# An antibody Fv against a HicB-like antitoxin

This site posed a problem of mixed chemistry. Leucines and an isoleucine lay among glutamates and aspartates, across a helix and the neighboring strands and loops, so a binder had to cover nonpolar surface with charged groups close by. The target was a HicB-like antitoxin domain-containing protein from unclassified Euryarchaeota.

Target sequence: MKYRIVLEYDPATRHYTATVPGLPGLILDAKSEKEAVKLAREGIALYLEELSAVPRQGSRGPSEPLRAKILTVDV

Starting Fv: VH: DVQLVESGGGLVQPGGSRKLSCSASGFTFSLYDMHWVRQAPEKGLEWVAYISQDGSDKYYADTVKGRFTISRDDPKNTLFLQMTSLRSEDTAMYYCVRSTKFYIEIPQIFWGQGTTLTVSS VL: DIVMTQATSSVPVTPGESVSISCRSSKSLENRFGFNLLYWFLQRPGQSPQLLIYRASNRASGVPDRFSGSGSGTAFTLTISRLEAEDVGVYYCMQGLEDRWTFGAGTKLELK

Computed backbone of the complex, before any changes:
């Protein structure tokens, strides 16, 4: 299965935030783009394995201006 | 069914060594971070050690740093705690604990049943 | 290390009453995504701990709705409504903001 991820750099933490548009509530925190891809595969696999009710908390990316990159991962 | 089964405890002399094991089943072990947490008799919970899902990060409580080593063997679904220079203060029930670093709406922490280590002359 | 404080060590309780257990942290447990990484566990006599509440306010699977978590930042509360005899045991809070977890000292609920 192929999933798109939206990758954003957070200058406050110097980390990347990754979200997966097709999997609401999945948020990934990575120190590099390469780590973001690795964690995205693992996080998507875990999300699908544990599949539960759609998250109800306000899961949001950083509030700073969008510096987004879209990547595709195969899981 | 998710299971974590610790083993390898028992009676050990002060200054001795012991390796604890935790056998995992019912889930994909390599997706999860793992911890050891201990509880001395009639006392509270004390975090001991952490290993990330890929084994790249390891952290230890100051009380065990330099004496304990956490490791994992993902093909065998097993977590380990190698303990050396054991002291009477290390006497406790030892739990392996599964966690995840991902922020999703699922329960993220699962405890094993524990194994008892007694360090006594 | 983040210090977790449960000021009350023991609370005598009667079935049917409501009880609240407090937990404070030495720094905010809110991460940059707005999650409060505070966890509540119950350890019943002779058992391993079990997860009750994750991320301050979410009940774990199988946990009755009489258990609720609230709070944010540095101050958190676990509330048990209509307490049952099986709810006795020791309640621990824990911070998971860092991989180096720290626990509160525990609050024991005992039947009067």

Every structure and every effect on binding described here was computed by a predictive model, and none was measured. Binder residues are labeled heavy or light, and all others belong to the target. Numbering runs sequentially along each chain and follows no antibody scheme. Each trial mutated the parent sequence, meaning the best design up to that point, and was compared with it.

## The heavy loops and their neighbors along the helix

Trial 1 made heavy Phe27Asp + light Ser57Gly. The phenylalanine, in CDR-H1, only grazed target Glu49, and the serine, in CDR-L2, had no consistent contact. Computed binding went down, and the complex could not be modeled with confidence. So little contact hardly explains the loss, though the phenylalanine may have supported the fold of its loop.

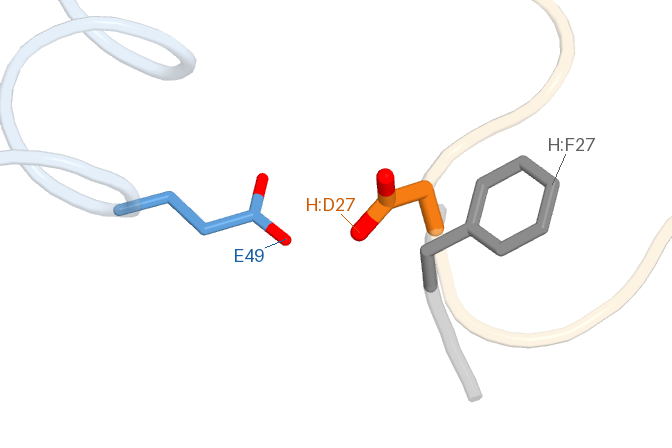
Heavy Phe27Asp near target Glu49, with the old side chain in gray, the new one in orange and the target in blue. The close-ups each come from a single predicted structure, whose polar contacts are dashed; only those that persist from model to model count as bonds in the text.

Trial 2 changed CDR-H3 with heavy Phe102Ile + heavy Glu105Pro. The phenylalanine lay against target Leu28, Leu39, Glu42, Gly43 and Leu46, and the glutamate against Pro55 and Gln57. Predicted binding was improved, and this became the parent sequence. In a shifted pose, the isoleucine kept all of the ring's partners except Leu46, the proline met Leu51, and heavy Thr28 lost its hydrogen bonds to Glu49. Proline may have stiffened the loop while removing a negative charge near an acidic surface.

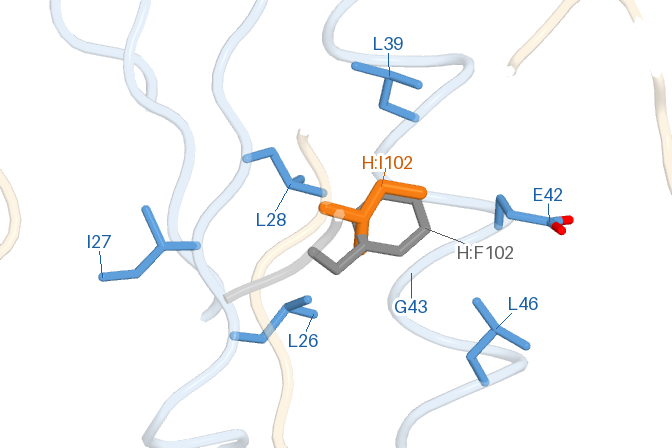
Heavy Phe102Ile among target Leu28, Leu39, Glu42, Gly43 and Leu46.

Trial 3 tested heavy Thr28His + heavy Leu31Gly in CDR-H1, where the threonine brushed target Glu42 and the leucine rested on Lys38 and Glu42. The pair was predicted to be neutral and was not kept. Histidine hydrogen-bonded to Glu42 while glycine made only faint contact, so a gain may have offset a loss.

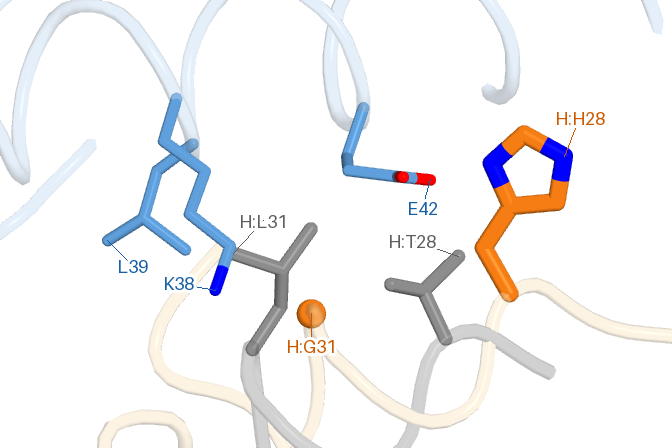
Heavy Thr28His + heavy Leu31Gly beside target Lys38, Leu39 and Glu42.

Trial 4 combined heavy Ser56Ala + light Phe33Glu. The CDR-H2 serine hydrogen-bonded to target Lys31, and the CDR-L1 phenylalanine covered Thr17, Ile27 and Asp29. Predicted binding was reduced, with no reliable pose. A carboxylate beside Asp29 could have been repelled, but the serine's hydroxyl was removed too.

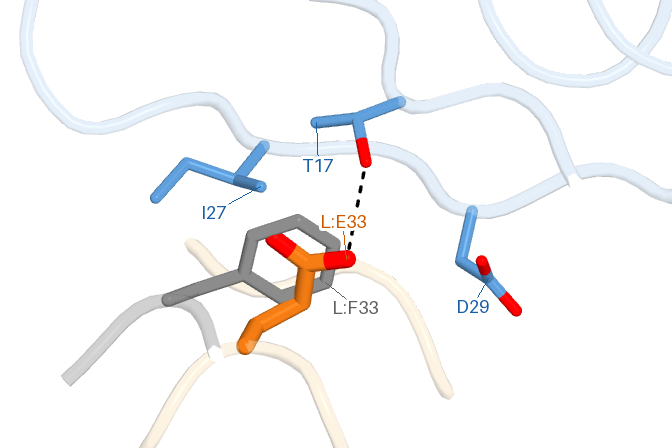
Light Phe33Glu with target Thr17, Ile27 and Asp29.

In trial 5, heavy Asp57Trp + heavy Pro105Val replaced a CDR-H2 aspartate that formed a salt bridge with target Lys31 and the proline that touched Leu51. Computed binding went down sharply, and the binder's placement became uncertain. The missing charge, the bulk of tryptophan or a looser CDR-H3 could each have contributed.

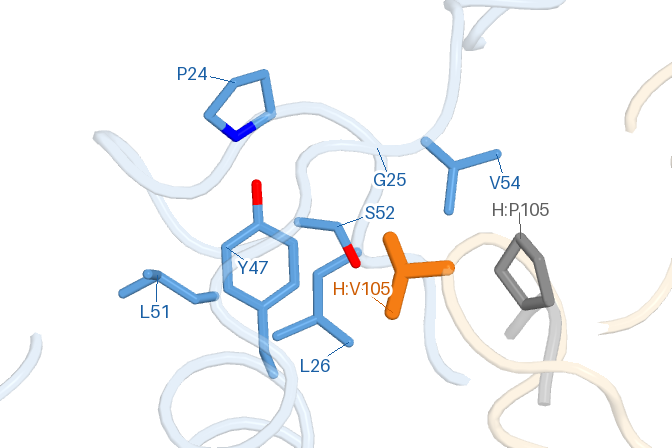
Heavy Pro105Val near target Gly25, Tyr47 and Leu51.

## CDR-H3 between strand and helix

Trial 6 made heavy Ile102Val + heavy Tyr103His. The isoleucine contacted target Leu28, Leu39, Glu42 and Gly43, while the tyrosine lay on Ile27 and shared a backbone hydrogen bond with it. The mutations were predicted to diminish binding. The pose moved, and histidine preserved both interactions with Ile27, but valine reached only Leu28 and Gly43. The shorter side chain perhaps left the space between strand and helix underfilled.

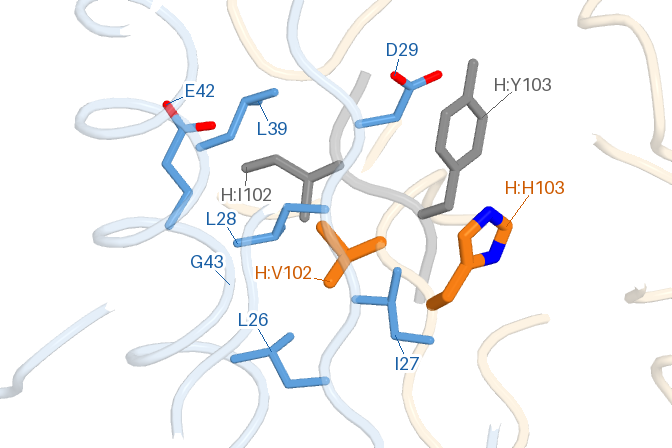
Heavy Ile102Val + heavy Tyr103His with target Ile27, Leu28, Leu39 and Gly43.

Trial 7 was the single reversion heavy Ile102Phe, at the same site among target Leu28, Leu39, Glu42 and Gly43. Predicted binding was essentially unchanged, so isoleucine stayed. The ring regained Leu46, and heavy Thr28 again bonded to Glu49, while other contacts were lost. Either hydrophobic residue seemed to fit, which pointed to heavy Glu105Pro as the main source of the gain in trial 2.

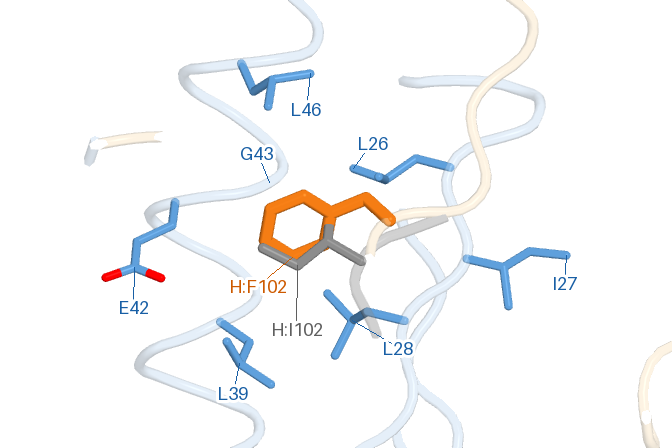
Heavy Ile102Phe among target Leu28, Leu39, Glu42, Gly43 and Leu46.

Trial 8 paired heavy Tyr32His + heavy Tyr103Arg. The first tyrosine hydrogen-bonded to target Glu42, and the second held Ile27 through backbone bonding and packing. This was predicted to be strongly deleterious, and no trustworthy pose emerged. A charged, flexible arginine may have covered Ile27 poorly, although its effect was not isolated.

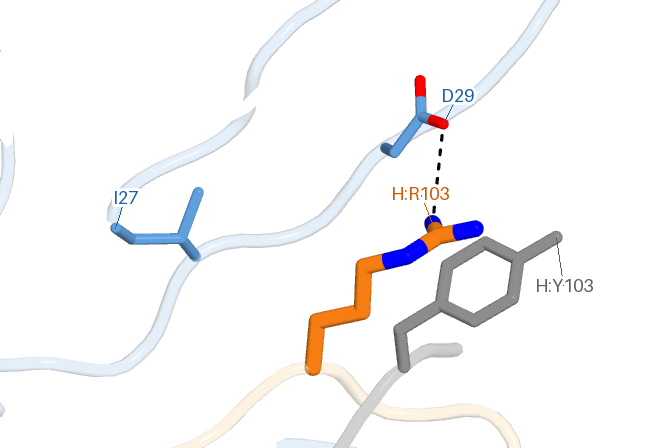
Heavy Tyr103Arg beside target Ile27 and Asp29.

## Around the C-terminal end of the helix

Trial 9 introduced heavy Ile106Phe at a CDR-H3 position that leaned on target Leu46 and Glu50. Computed binding went up by a large margin, and the variant became the parent sequence. The pose shifted, setting the ring against Tyr47, Glu50 and Leu51 and restoring the hydrogen bonds from heavy Thr28 to Glu49. A broad aromatic face probably covered the tyrosine and leucine in a way that isoleucine could not.

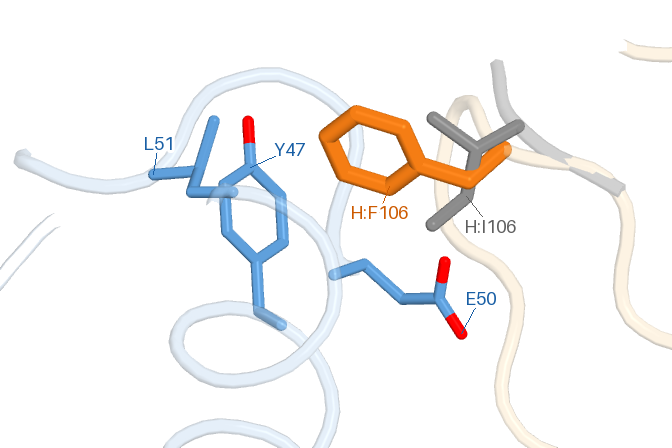
Heavy Ile106Phe with target Tyr47, Glu50 and Leu51, the old binder superimposed on the new pose.

Trial 10 tested heavy Ile102Asn + heavy Pro107Ile. The isoleucine now sat against target Leu28, Glu42 and Gly43, and the proline skimmed Glu50. Predicted binding was greatly reduced. Although heavy Ile107 settled against Glu50, the asparagine found no stable partner and heavy Tyr103 lost its packing with Ile27. A polar amide in a largely nonpolar space was a likely cause.

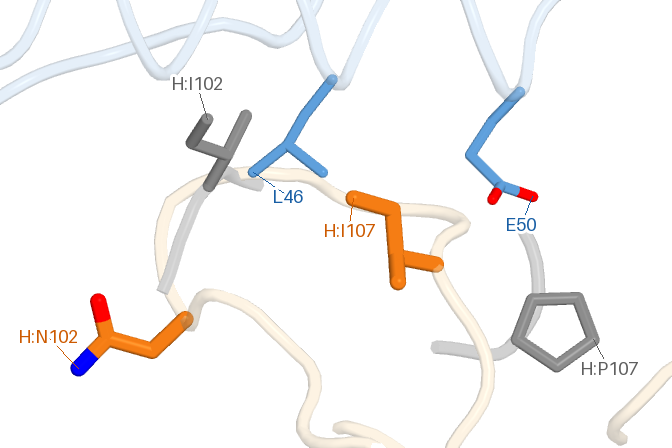
Heavy Ile102Asn + heavy Pro107Ile with target Leu46 and Glu50, the old binder superimposed on the new pose.

In trial 11, heavy Gln53Leu + heavy Phe106Tyr altered a CDR-H2 glutamine that hydrogen-bonded to target Glu42 and the ring that covered Tyr47, Glu50 and Leu51. Computed binding went down. In a changed pose, leucine touched Glu35 and Leu39, and tyrosine retained only Glu50. The added hydroxyl may have suited the nonpolar patch poorly, or the loss of the glutamine's bond may have mattered.

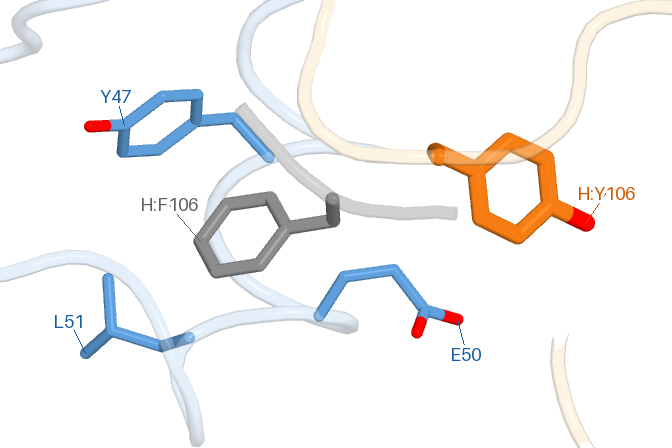
Heavy Phe106Tyr beside target Tyr47, Glu50 and Leu51.

Trial 12 made heavy Phe106Asn alone, replacing that same ring on target Tyr47, Glu50 and Leu51. It was predicted to diminish binding severely. Asparagine kept just a glancing contact with Glu50, supporting the idea that this position needed a large nonpolar surface.

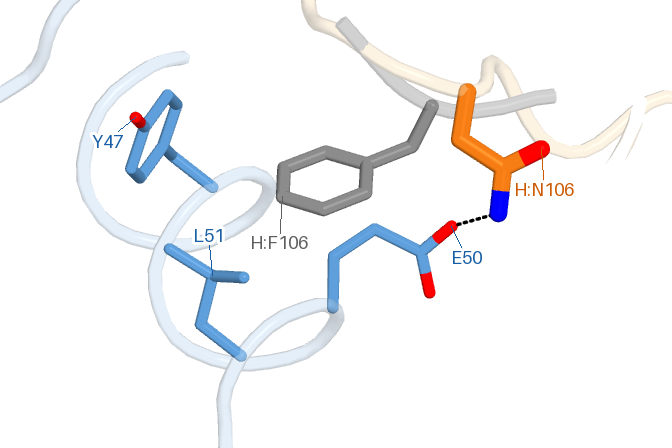
Heavy Phe106Asn with target Tyr47, Glu50 and Leu51.

Trial 13 combined heavy Tyr32His + heavy Phe106Leu. The tyrosine now rested on target Leu46, and the phenylalanine on Tyr47, Glu50 and Leu51. Predicted binding was much reduced. Histidine hydrogen-bonded to Glu42, while leucine touched Leu46 and Glu50, as the original isoleucine had. Hydrophobicity without the ring's reach appeared insufficient, though the histidine may have shared the blame.

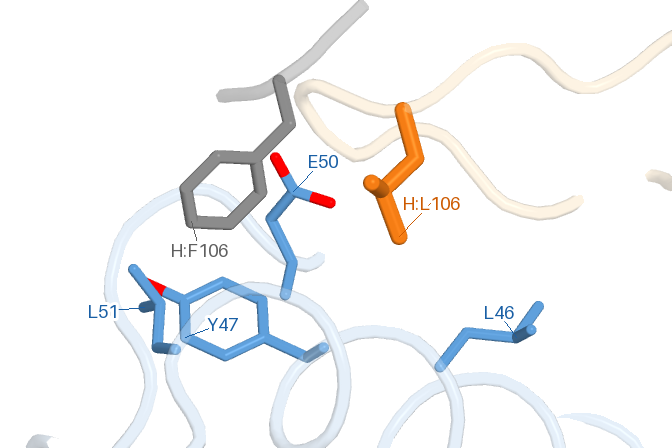
Heavy Phe106Leu near target Leu46, Tyr47, Glu50 and Leu51.

## The rim of the interface and the light chain

Trial 14 made heavy Gln53Asn + light Asp99Tyr. The glutamine hydrogen-bonded to target Glu42, and the CDR-L3 aspartate had no lasting contact. The pair was predicted to boost binding and was carried forward as the parent sequence. Asparagine kept the bond, and tyrosine likewise found no steady partner. Elsewhere, heavy Ile102 gained Leu26 and Leu39, and heavy Ile104 gained Leu26. The shorter amide may have allowed closer seating, or losing a negative charge may have helped, but the two were never separated.

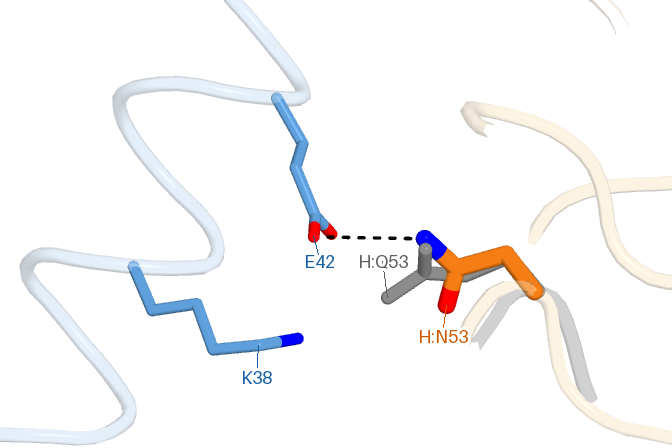
Heavy Gln53Asn beside target Lys38 and Glu42.

Trial 15 tested heavy Tyr32Asn + heavy Pro105Leu, where the tyrosine contacted target Leu46 and the proline lay against Gly25 and Tyr47. Computed binding went down steeply. Asparagine scarcely reached Leu46, leucine only brushed Pro24 and Tyr47, and heavy Ile104 lost Leu46. Packing thinned at both sites, possibly in part because proline had held the loop in shape.

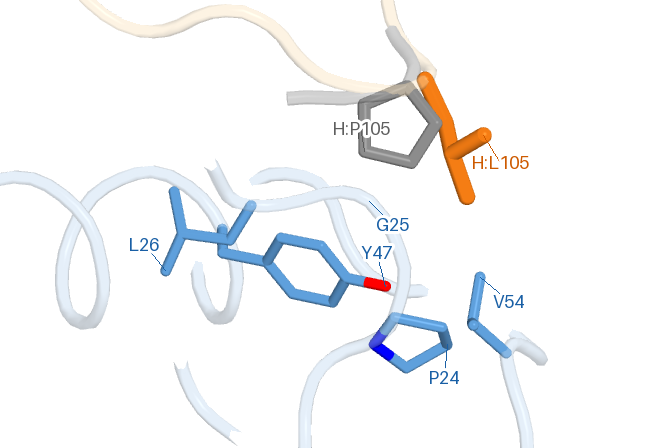
Heavy Pro105Leu near target Pro24, Gly25 and Tyr47.

Trial 16 paired heavy Tyr32His + light Phe33Tyr. The heavy tyrosine touched target Leu46, and the light phenylalanine spanned Thr17, Ile27, Leu28 and Asp29. Predicted binding was about unchanged, and the parent sequence stood. Histidine kept Leu46, and the new tyrosine added hydrogen bonds to Thr17 and Asp29. Light Arg32, however, lost its links to Asp10 and Tyr16, which may have canceled any gain. The tolerance of histidine here suggested that its partner mutations drove the losses in trials 8 and 13.

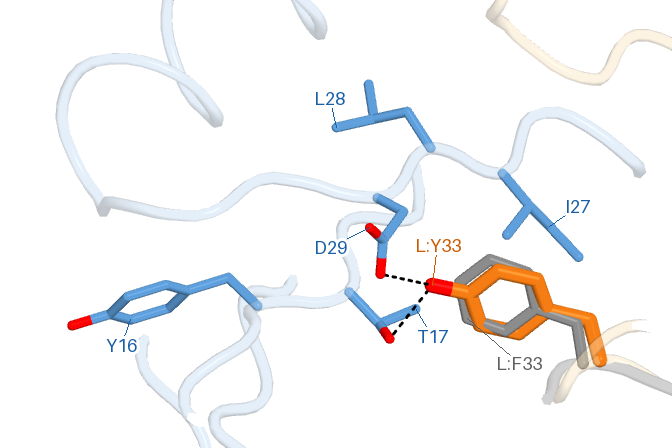
Light Phe33Tyr with target Thr17, Ile27, Leu28 and Asp29.

Trial 17 introduced heavy Pro107Ile + light Arg32Ser. The proline grazed target Glu50, while the arginine formed salt bridges with Asp10 and Asp29 and hydrogen bonds to Thr17 and the Tyr16 backbone. The combination was predicted to be highly deleterious. Isoleucine picked up Leu46 and Glu50, but serine hardly reached Asp29. Losing the charged network was a plausible cause, although heavy Pro107Ile had also been part of the large loss in trial 10.

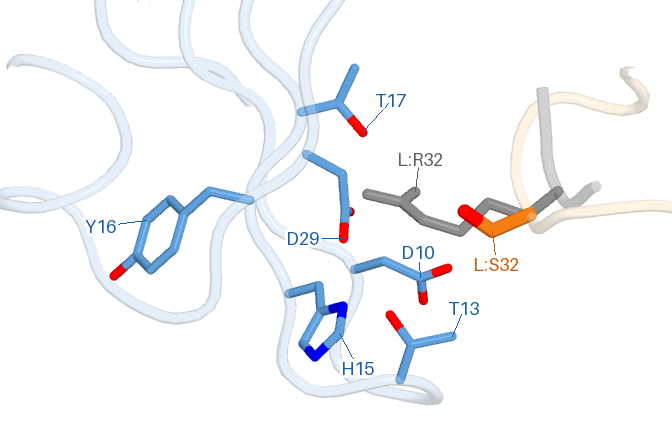
Light Arg32Ser among target Asp10, Tyr16, Thr17 and Asp29.

In trial 18, heavy Asn53Arg + heavy Pro105His replaced the amide bonded to target Glu42 and the proline on Gly25 and Tyr47. Computed binding went far down, leaving no dependable pose to inspect. Arginine might have complemented Glu42 in charge, but either larger side chain could have crowded the interface, and the loop lost proline's constraint.

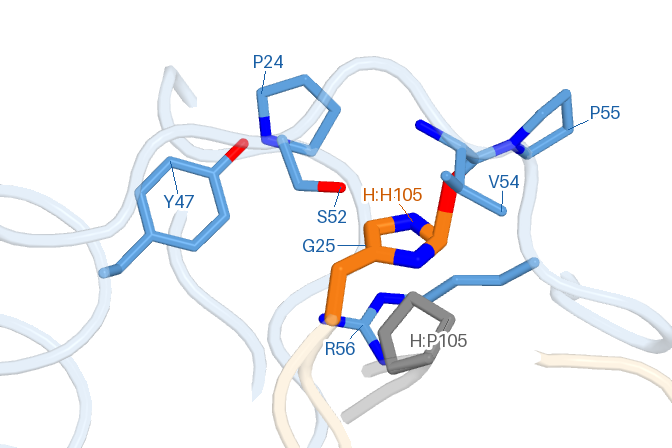
Heavy Pro105His near target Pro24, Gly25 and Tyr47.

## The interface as a whole

The best design was the one from trial 14, carrying heavy Gln53Asn + heavy Phe102Ile + heavy Glu105Pro + heavy Ile106Phe + light Asp99Tyr. Its predicted binding was greatly improved over the start, and its interface was modeled with confidence.

Final Fv: VH: DVQLVESGGGLVQPGGSRKLSCSASGFTFSLYDMHWVRQAPEKGLEWVAYISNDGSDKYYADTVKGRFTISRDDPKNTLFLQMTSLRSEDTAMYYCVRSTKIYIPFPQIFWGQGTTLTVSS VL: DIVMTQATSSVPVTPGESVSISCRSSKSLENRFGFNLLYWFLQRPGQSPQLLIYRASNRASGVPDRFSGSGSGTAFTLTISRLEAEDVGVYYCMQGLEYRWTFGAGTKLELK

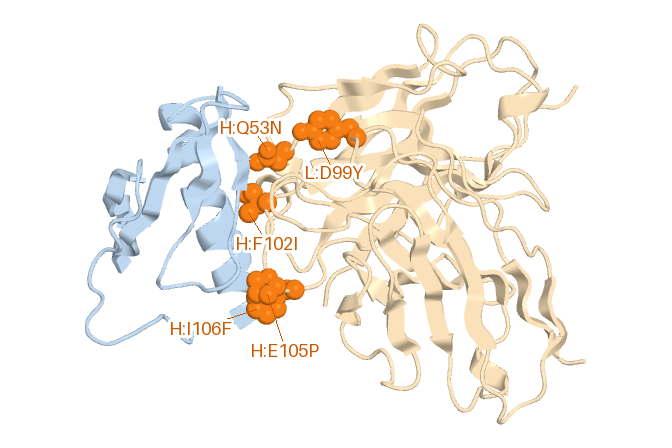
The final complex, with the target in pale blue, the binder in pale orange and side chains that differ from the start as orange spheres.

The predictions favored a hydrophobic CDR-H3 bordered by polar contacts. The clearest preference was for phenylalanine at heavy 106, against target Tyr47 and Leu51. Heavy 102 accepted isoleucine or phenylalanine between strand and helix, heavy Tyr103 paired with the Ile27 backbone, and heavy Ile104 covered Leu26, Leu46 and Tyr47. Proline appeared best at heavy 105, though every replacement came with a second mutation.

Around that core, the favored design had a short amide at heavy 53 for target Glu42, an aromatic ring at light 33 over Ile27, and arginine at light 32 for Asp10 and Asp29. The predictions argued against shrinking heavy 102 or 106 or making them polar. Less directly, through paired mutations, they also disfavored charged side chains over Ile27 and removal of the light arginine. Extra hydrogen bonds at the rim brought no predicted gain when other contacts were given up in exchange.